# Fitting a minibinder to a bacterial GST N-terminal domain protein

The starting design is a helical minibinder of 73 residues. It rests three helices and a short loop against its target, a bacterial GST N-terminal domain-containing protein.

Target sequence: MLELYANAGCPYCQKVLKKLSELQIDFIWRSHDFMAGEKSWGFKIGGKTQVPLLLDQQKGVVMYESDSILEYLDEKYS

Starting design: SLREEYRKMFASVGGKEMAKLGEDVLKAFDLSDKELEREIRKILDKHRIPEEDHEAHINFLMSAARMYKLLNQ

Here is the predicted structure of the unmutated complex.
């Protein structure tokens, strides 16, 4: 099961959400508080406060950067 | 400070692109909403944000500015 650490207001997260929907991928949305900083679970998992963050536990992938995430989804799940 | 908190928040959104353009937007946060939206459009063009991405960026940045003004009272 893919997990996306994201905030609905983030334009880059919206792009990833749209791609996941287009590919009809079920995933877990993990809400990110822009003000949480290093207290966020995204930080504990990926080491940055940045969103979007994709977690693909089955493939052992932790990935930042929306463009990279979009490419990854196209390559591995399309 | 509240400005520094917003600077850090912009750096957490998407990465380097928003961090860079967010510096310009923070300088404009004191403008009225109408003037701010016009300035944001100029900033997005300056940073070569594709036209198809403008609406989402404007929505985010205007929402951030409105919250900033509310909290800064």
């Amino acid at each position: 099961m893919l997990e996306l650490y994201a905030n609905a207001g983030c334009p880059y997260c919206q792009k990833v959400l749209k791609k996941l929907s287009e590919l009809q991928i079920d995933f877990i949305w993990r809400s990110h508080d822009f003000m949480a900083g290093e207290k966020s679970w995204g930080f504990k998992i990926g080491g940055k406060t940045q969103v979007p963050l994709l977690l693909d536990q089955q493939k052992g992938v932790v990935m930042y950067e929306s463009d990279s995430i979009l490419e990854y989804l196209d390559e591995k799940y399309s | 400070s509240l400005r520094e908190e917003y600077r850090k928040m912009f750096a957490s959104v998407g990465g380097k692109e928003m961090a860079k353009l967010g510096e310009d937007v923070l300088k404009a946060f004191d403008l009225s909403d109408k003037e701010l939206e016009r300035e944001i459009r100029k900033i997005l063009d300056k940073h070569r944000i594709p036209e198809e991405d403008h609406e989402a960026h404007i929505n985010f940045l205007m929402s951030a500015a409105r919250m900033y003004k509310l909290l800064n009272q």

The complexes are predicted, and effects on binding are read from their computed interface scores, so nothing here is measured.

On the binder's first helix, M9 lies against target F34 and M35, while S12 touches target T49. In the following loop, V13 nestles among target C10, Y12 and F34, and its neighbours S12 and G14 form backbone hydrogen bonds with the backbone of target V51. From the second helix, E17 and M18 meet target Y12. The fourth helix covers target P11 with A56, H57 and F60, and pairs D53 with target K15.

## The loop and its flanking helices

What happens when G14S, E17Q and F60W come together? G14 hydrogen-bonds to target Q50 and V51, E17 hydrogen-bonds to target Y12, and F60 rests on target P11 and F34. The mutant is far inferior to the start by the score, and no reliable pose emerges. Crowding or altered hydrogen bonding could be responsible, but the changes cannot be separated.

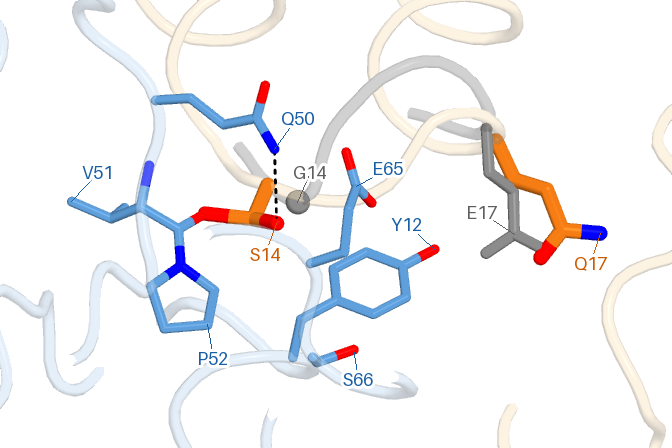
G14S and E17Q near target Y12, Q50 and V51, with old side chains in gray, new ones in orange and target residues in blue. These views use one predicted model apiece and draw its polar contacts as dashes; a bond that most other predictions lack is treated as absent in the text.

Does M9L matter, given that the methionine reaches from the first helix to target F34 and M35? The score is about level, and the start remains the running best. Leucine keeps target F34 but loses M35, while binder D53 and H57 add packing against target K15 and Y12, respectively. A shorter hydrophobic side chain seems adequate here.

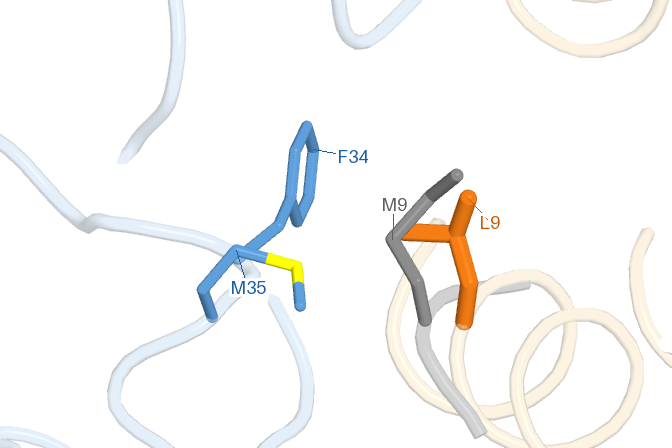
M9L beside target F34 and M35.

How does E17T fare, replacing the glutamate that both leans on and hydrogen-bonds to target Y12? By the score it is far inferior, and the binder cannot be placed with confidence. Threonine is probably too short to reach the tyrosine hydroxyl, and its branched side chain is less suited to a helix.

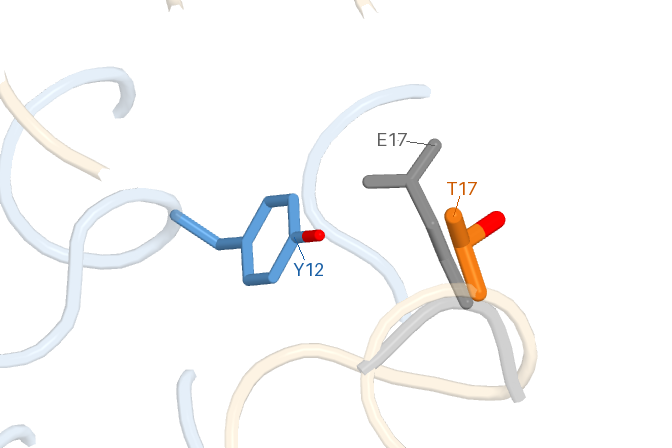
E17T beside target Y12.

What about E5R, V13M and E17Q? E5, on the first helix, grazes target M35, V13 sits among target C10, Y12 and F34, and E17 bonds to that tyrosine. This combination proves far inferior by the score and yields no dependable pose. Methionine may overfill the space at 13, and glutamine may be a poorer partner for the tyrosine.

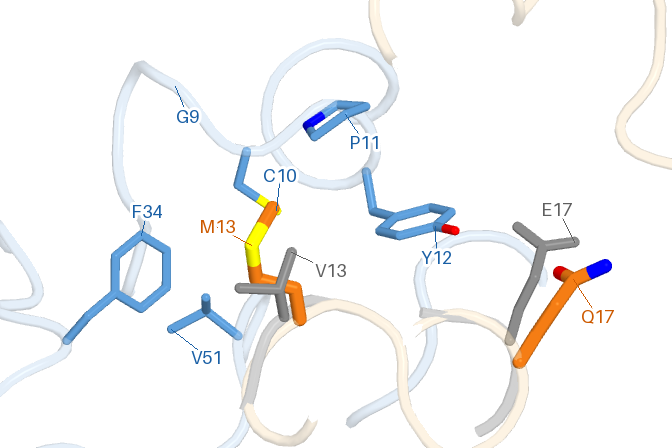
V13M and E17Q near target C10, Y12 and F34.

What does V13M do alone, where valine meets target C10, Y12 and F34? It too is far inferior by the score, with its placement unresolved. This change is thus enough to account for the preceding result. The loop probably lies too close to the target to accept a longer side chain comfortably.

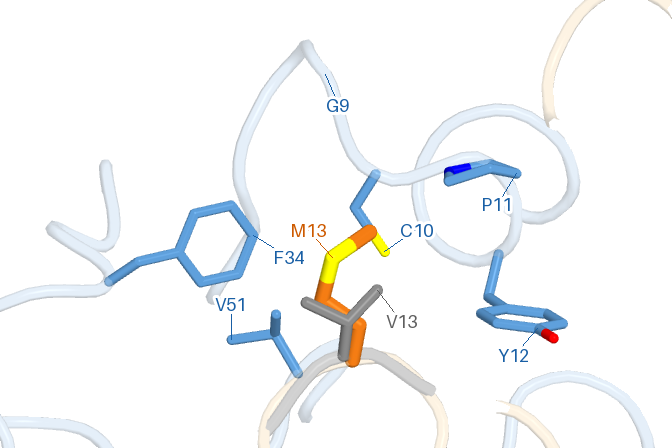
V13M among target C10, P11, Y12 and F34.

## The fourth helix and target P11

What follows from A28V, H54R and A56S? A56 touches target P11, whereas A28 on the second helix and H54 on the fourth have no lasting target contact. The result is inferior by the score. S56 still meets the proline, and binder H57 adds packing on target Y12. A hydroxyl may suit the nonpolar proline ring less well, though the other changes could contribute.

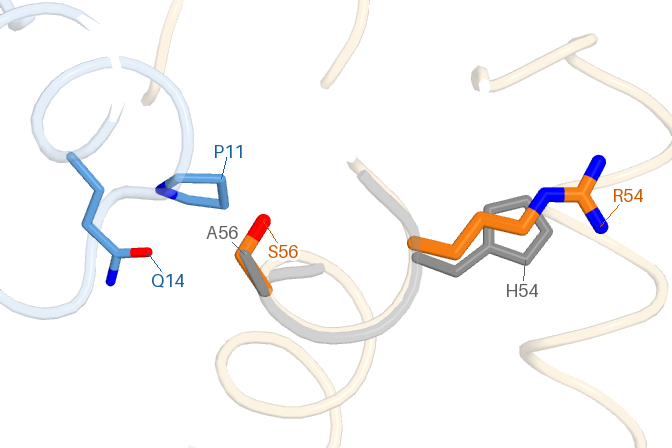
A56S and H54R with target P11 and Q14.

How does the binder respond to D30E, H54R and F60M? Only F60 is steadily engaged, covering target P11 and F34, while D30 lies in a loop outside the interface. The score marks the mutant as far inferior, and the prediction finds no convincing pose. Flexible methionine may be a poor substitute for a broad aromatic face, although it is not tested alone.

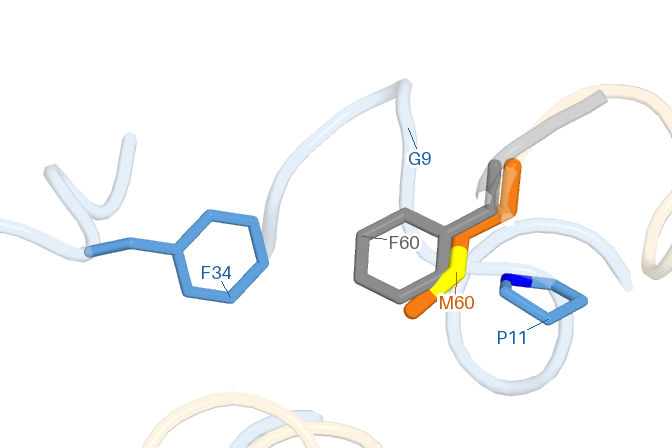
F60M near target G9, P11 and F34.

## The loop and the rim of the interface

Where do V13Y, E17L and L21I lead? V13 and E17 both contact target Y12, while L21 on the second helix has no regular target partner. They give a far inferior design by the score, without a trustworthy pose. Tyrosine is plausibly too bulky at 13, and a leucine side chain at 17 cannot hydrogen-bond.

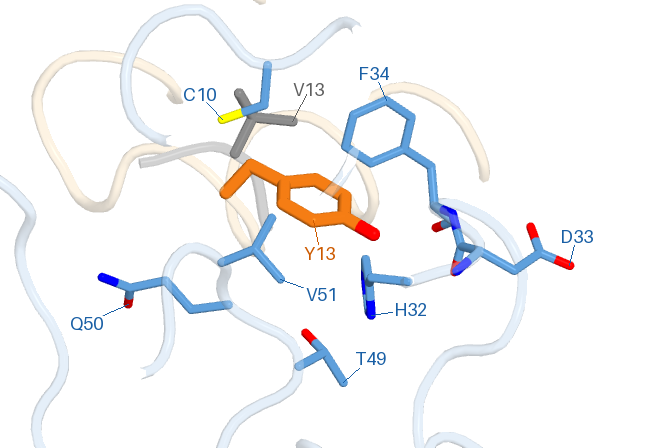
V13Y, overlaid on the earlier design's pose, near target C10, H32, F34 and V51.

What if E5M, V13L and G15A are combined? E5 skims target M35, V13 contacts target C10, Y12 and F34, and the loop's G15 brushes target Q50 and E65. Judged by the score, the mutant is far inferior, and its position is uncertain. Both loop changes add bulk, which may disturb the nearby backbone bonds to target V51.

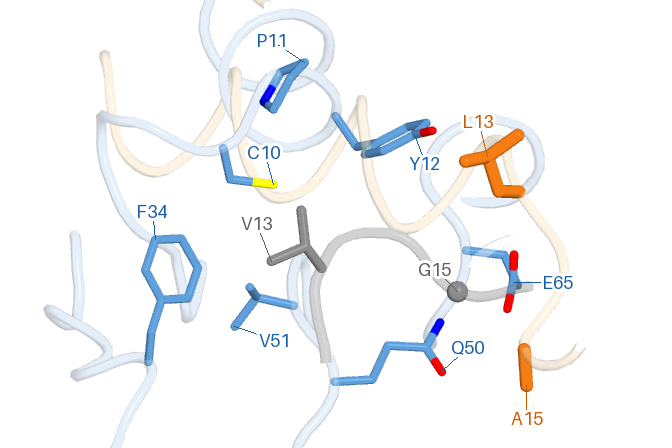
V13L and G15A, overlaid on the earlier design's pose, near target Y12, F34, Q50 and E65.

How do E5R, A28V and L61F turn out? E5 only grazes target M35, and neither A28 nor the fourth helix's L61 keeps a target contact. The mutant comes out far inferior by the score, with no credible complex. The contacts do not explain this, though larger side chains might upset the binder's own packing.

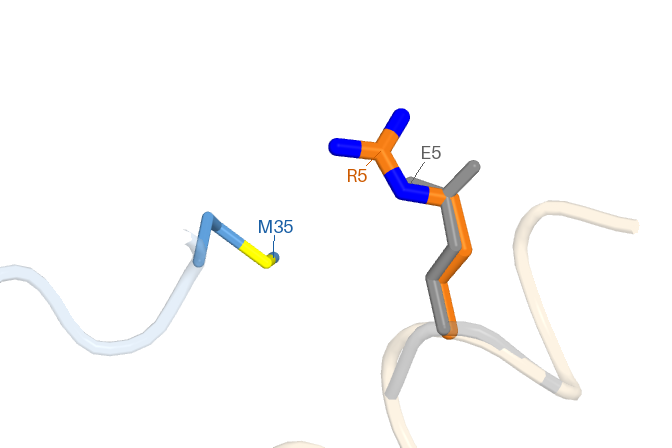
E5R beside target M35.

## Along the fourth helix

What is the effect of L71E, near the binder's end, where leucine makes no sustained contact with the target? It is superior by the score and becomes the running best, so L71E is carried forward. The glutamate makes no sustained contact either, leaving the gain unexplained at the interface. A charged residue may simply suit this end of the helix.

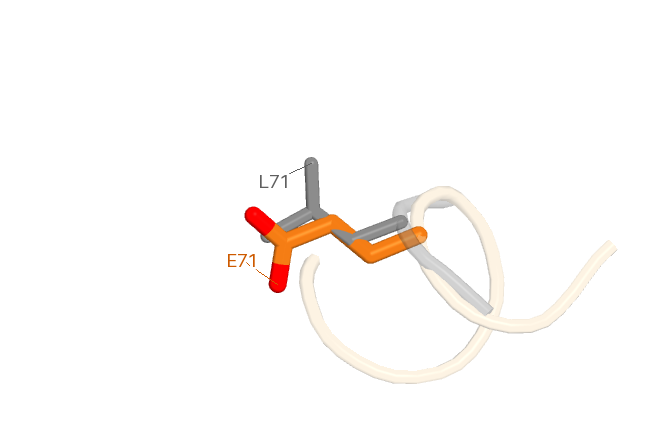
L71E, with no target residue near enough to draw.

And D53T, which replaces the aspartate salt-bridged to target K15? Against the new running best it is far inferior by the score, and no firm pose is found. Since this is a single change, it suggests that the charge pair helps position the fourth helix, something neutral threonine cannot reproduce.

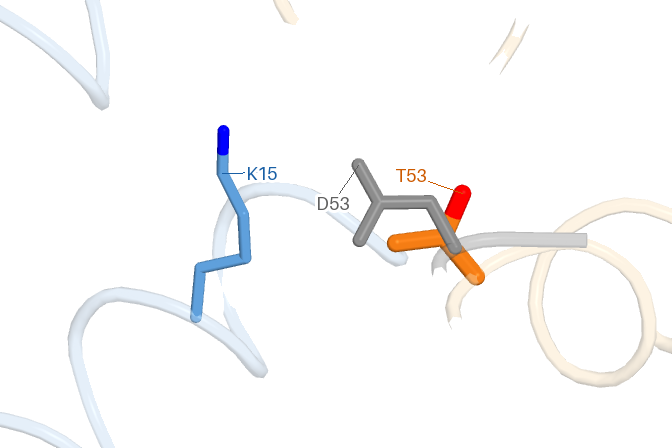
D53T beside target K15.

## The loop, the first helix and their surroundings

What comes of M9L, G14A and G15S? M9 lies on target F34 and M35, G14 bonds to target Q50 and V51, and G15 lightly touches target Q50 and E65. The design is far inferior by the score and cannot be reliably positioned. M9L alone makes little difference earlier, so suspicion falls on losing the glycines, which permit unusually tight turns.

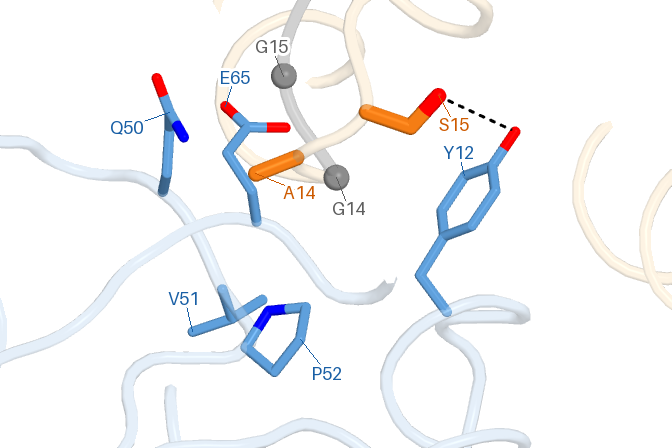
G14A and G15S near target Q50, V51 and E65.

What happens with E5K, V13A and L70K? E5 grazes target M35, V13 meets target C10, Y12 and F34, and L70 on the fourth helix has no stable target contact. The score rates this mutant superior, and all three changes join the running best.

K5 now lies against target M35, while binder Y6 loses that contact. A13 keeps target C10 and F34 but leaves Y12. Binder S12 trades its packing on target T49 for hydrogen bonds to that residue's backbone and to target H32. Binder M18 reaches target P11, and G14 gives up its bond to target Q50. The smaller alanine may let the loop settle differently, but no one change can take the credit.

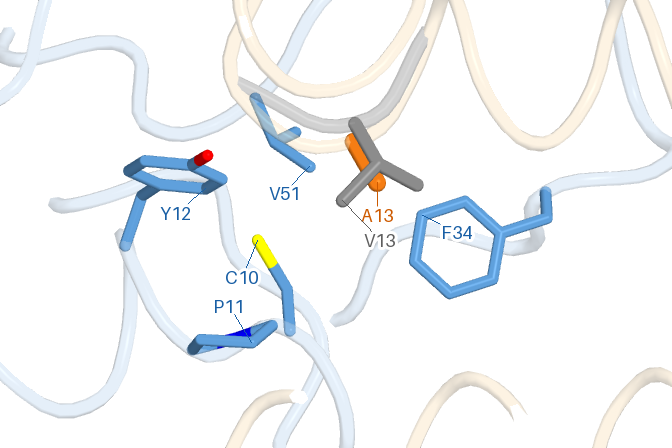
V13A among target C10, Y12, F34 and V51.

How do S12A, G15A and D53L compare? S12 bonds to target H32, T49 and V51, G15 brushes target Q50, and D53 pairs with target K15. By the score, the mutant is far inferior to the running best. A12 touches target F34 and retains only the backbone bond to V51. A15 skims target Q50 and E65, and L53 meets target K15 without a salt bridge. Binder E17 also loses its bond to target Y12, though H57 gains packing there. Nonpolar contact apparently does not repay the lost polar bonds.

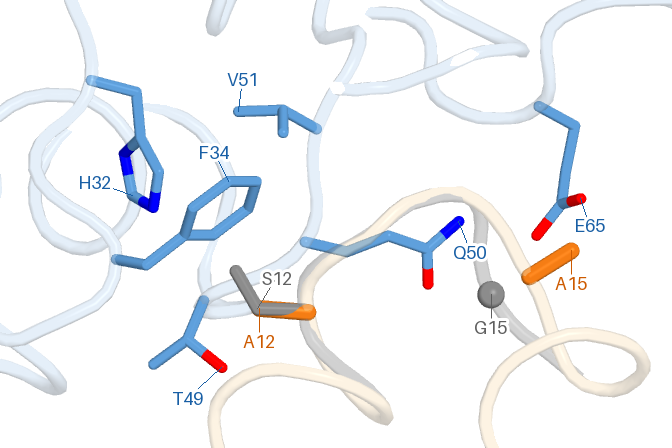
S12A and G15A near target H32, T49, Q50 and V51.

## Outside the contact surface

Do E4N, K27R and F29M make a difference? They sit on the first helix, the second helix and the loop after it, none in steady contact with the target. Together they are superior by the score and pass into the running best. The new side chains do not engage the target either, so any benefit is presumably indirect, through the binder's fold or surface.

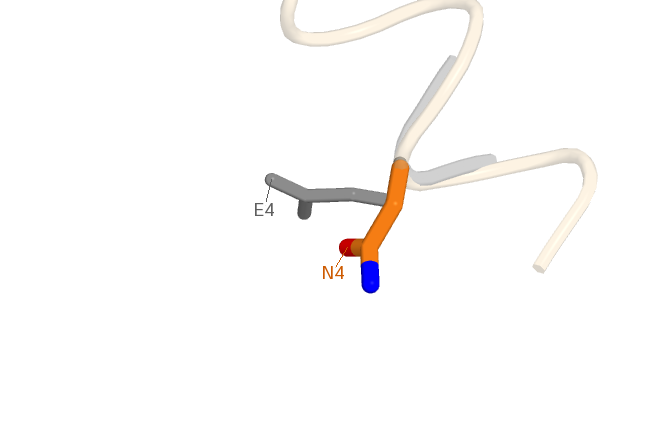
E4N, with no target residue close enough to show.

## The loop between target F34 and E65

What results from M9N, A13L and G14L? M9 covers target F34 and M35, A13 meets target C10 and F34, and G14 pairs with the backbone of target V51. This mutant is far inferior by the score, with no assured placement. Asparagine puts a polar group on a hydrophobic patch, and two leucines probably crowd the loop.

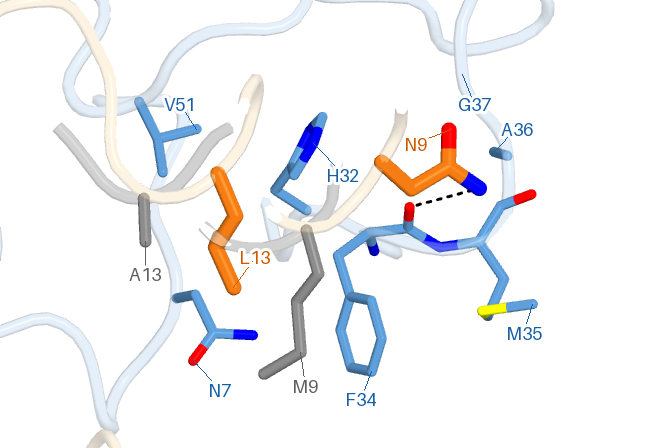
A13L and M9N near target H32, F34, M35 and V51.

How about A11Y, G14D and D53E? On the first helix A11 just reaches target Q50, while G14 bonds to target V51 and D53 pairs with target K15. The score shows a far inferior design. Y11 remains marginal, and E53 preserves the salt bridge. D14 keeps the backbone bond, touches target Y12 and P52 and hydrogen-bonds to target S66, but sits near negatively charged target E65. Binder S12 and E17 lose their bonds to target H32 and Y12, and A13 leaves target C10. Repulsion and a shifted loop may outweigh the added contacts.

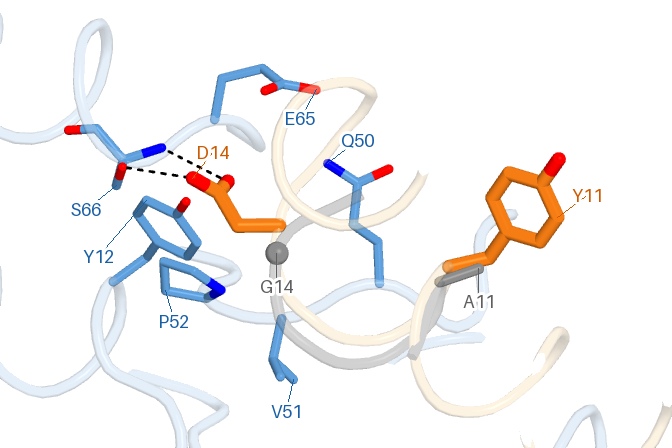
G14D and A11Y near target Y12, Q50, E65 and S66.

What do A13F, G15D and F60M bring? A13 touches target C10 and F34, G15 grazes target Q50, and F60 spans target G9, P11 and F34. The combination is far inferior by the score. F13 adds target N7 and G9. D15 touches target Y12 and bonds to target S66, but approaches the like charge of target E65, which binder K16 now contacts. M60 holds only target P11, and binder M9 loses target M35. Charge repulsion and thinner hydrophobic cover are plausible costs.

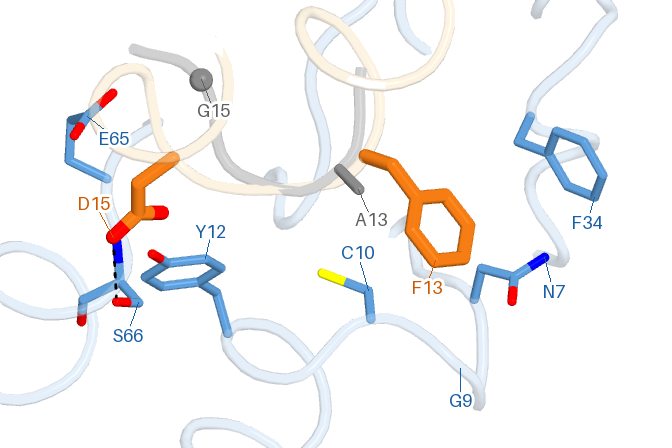
A13F and G15D near target N7, C10, F34, E65 and S66.

## The whole interface

The overall best carries E4N, E5K, V13A, K27R, F29M, L70K and L71E. It is far superior to the start by the score, and its interface is confidently predicted.

Final design: SLRNKYRKMFASAGGKEMAKLGEDVLRAMDLSDKELEREIRKILDKHRIPEEDHEAHINFLMSAARMYKKENQ

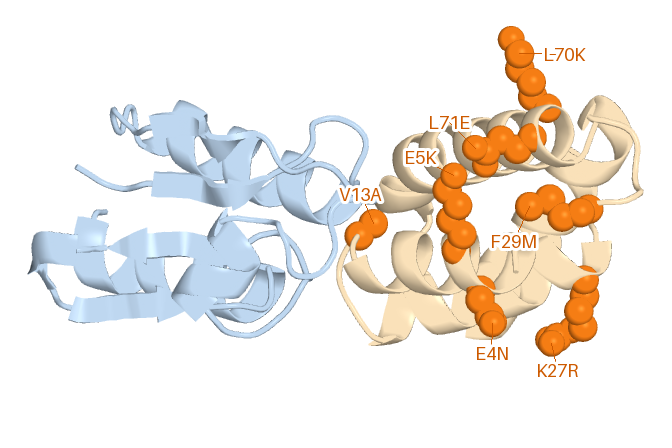
The final complex, with the target pale blue, the binder pale orange and side chains that differ from the start as orange spheres.

What does this target want from a binder? The predictions favor a compact loop bonded to the backbone of target V51: serine at 12 to reach target H32 and T49, a small residue such as alanine at 13, and glycines at 14 and 15. Around it, they favor E17 and H57 hydrogen-bonding to target Y12, and an acidic residue at 53 facing target K15. Hydrophobic cover comes from methionine or leucine at 9 against target F34, with M18, A56 and F60 around target P11.

The predictions argue against bulk at 13 and against threonine at 17 or 53. Less certainly, because these changes come in groups, they discourage replacing the loop glycines or F60, and bringing negative charge near target E65.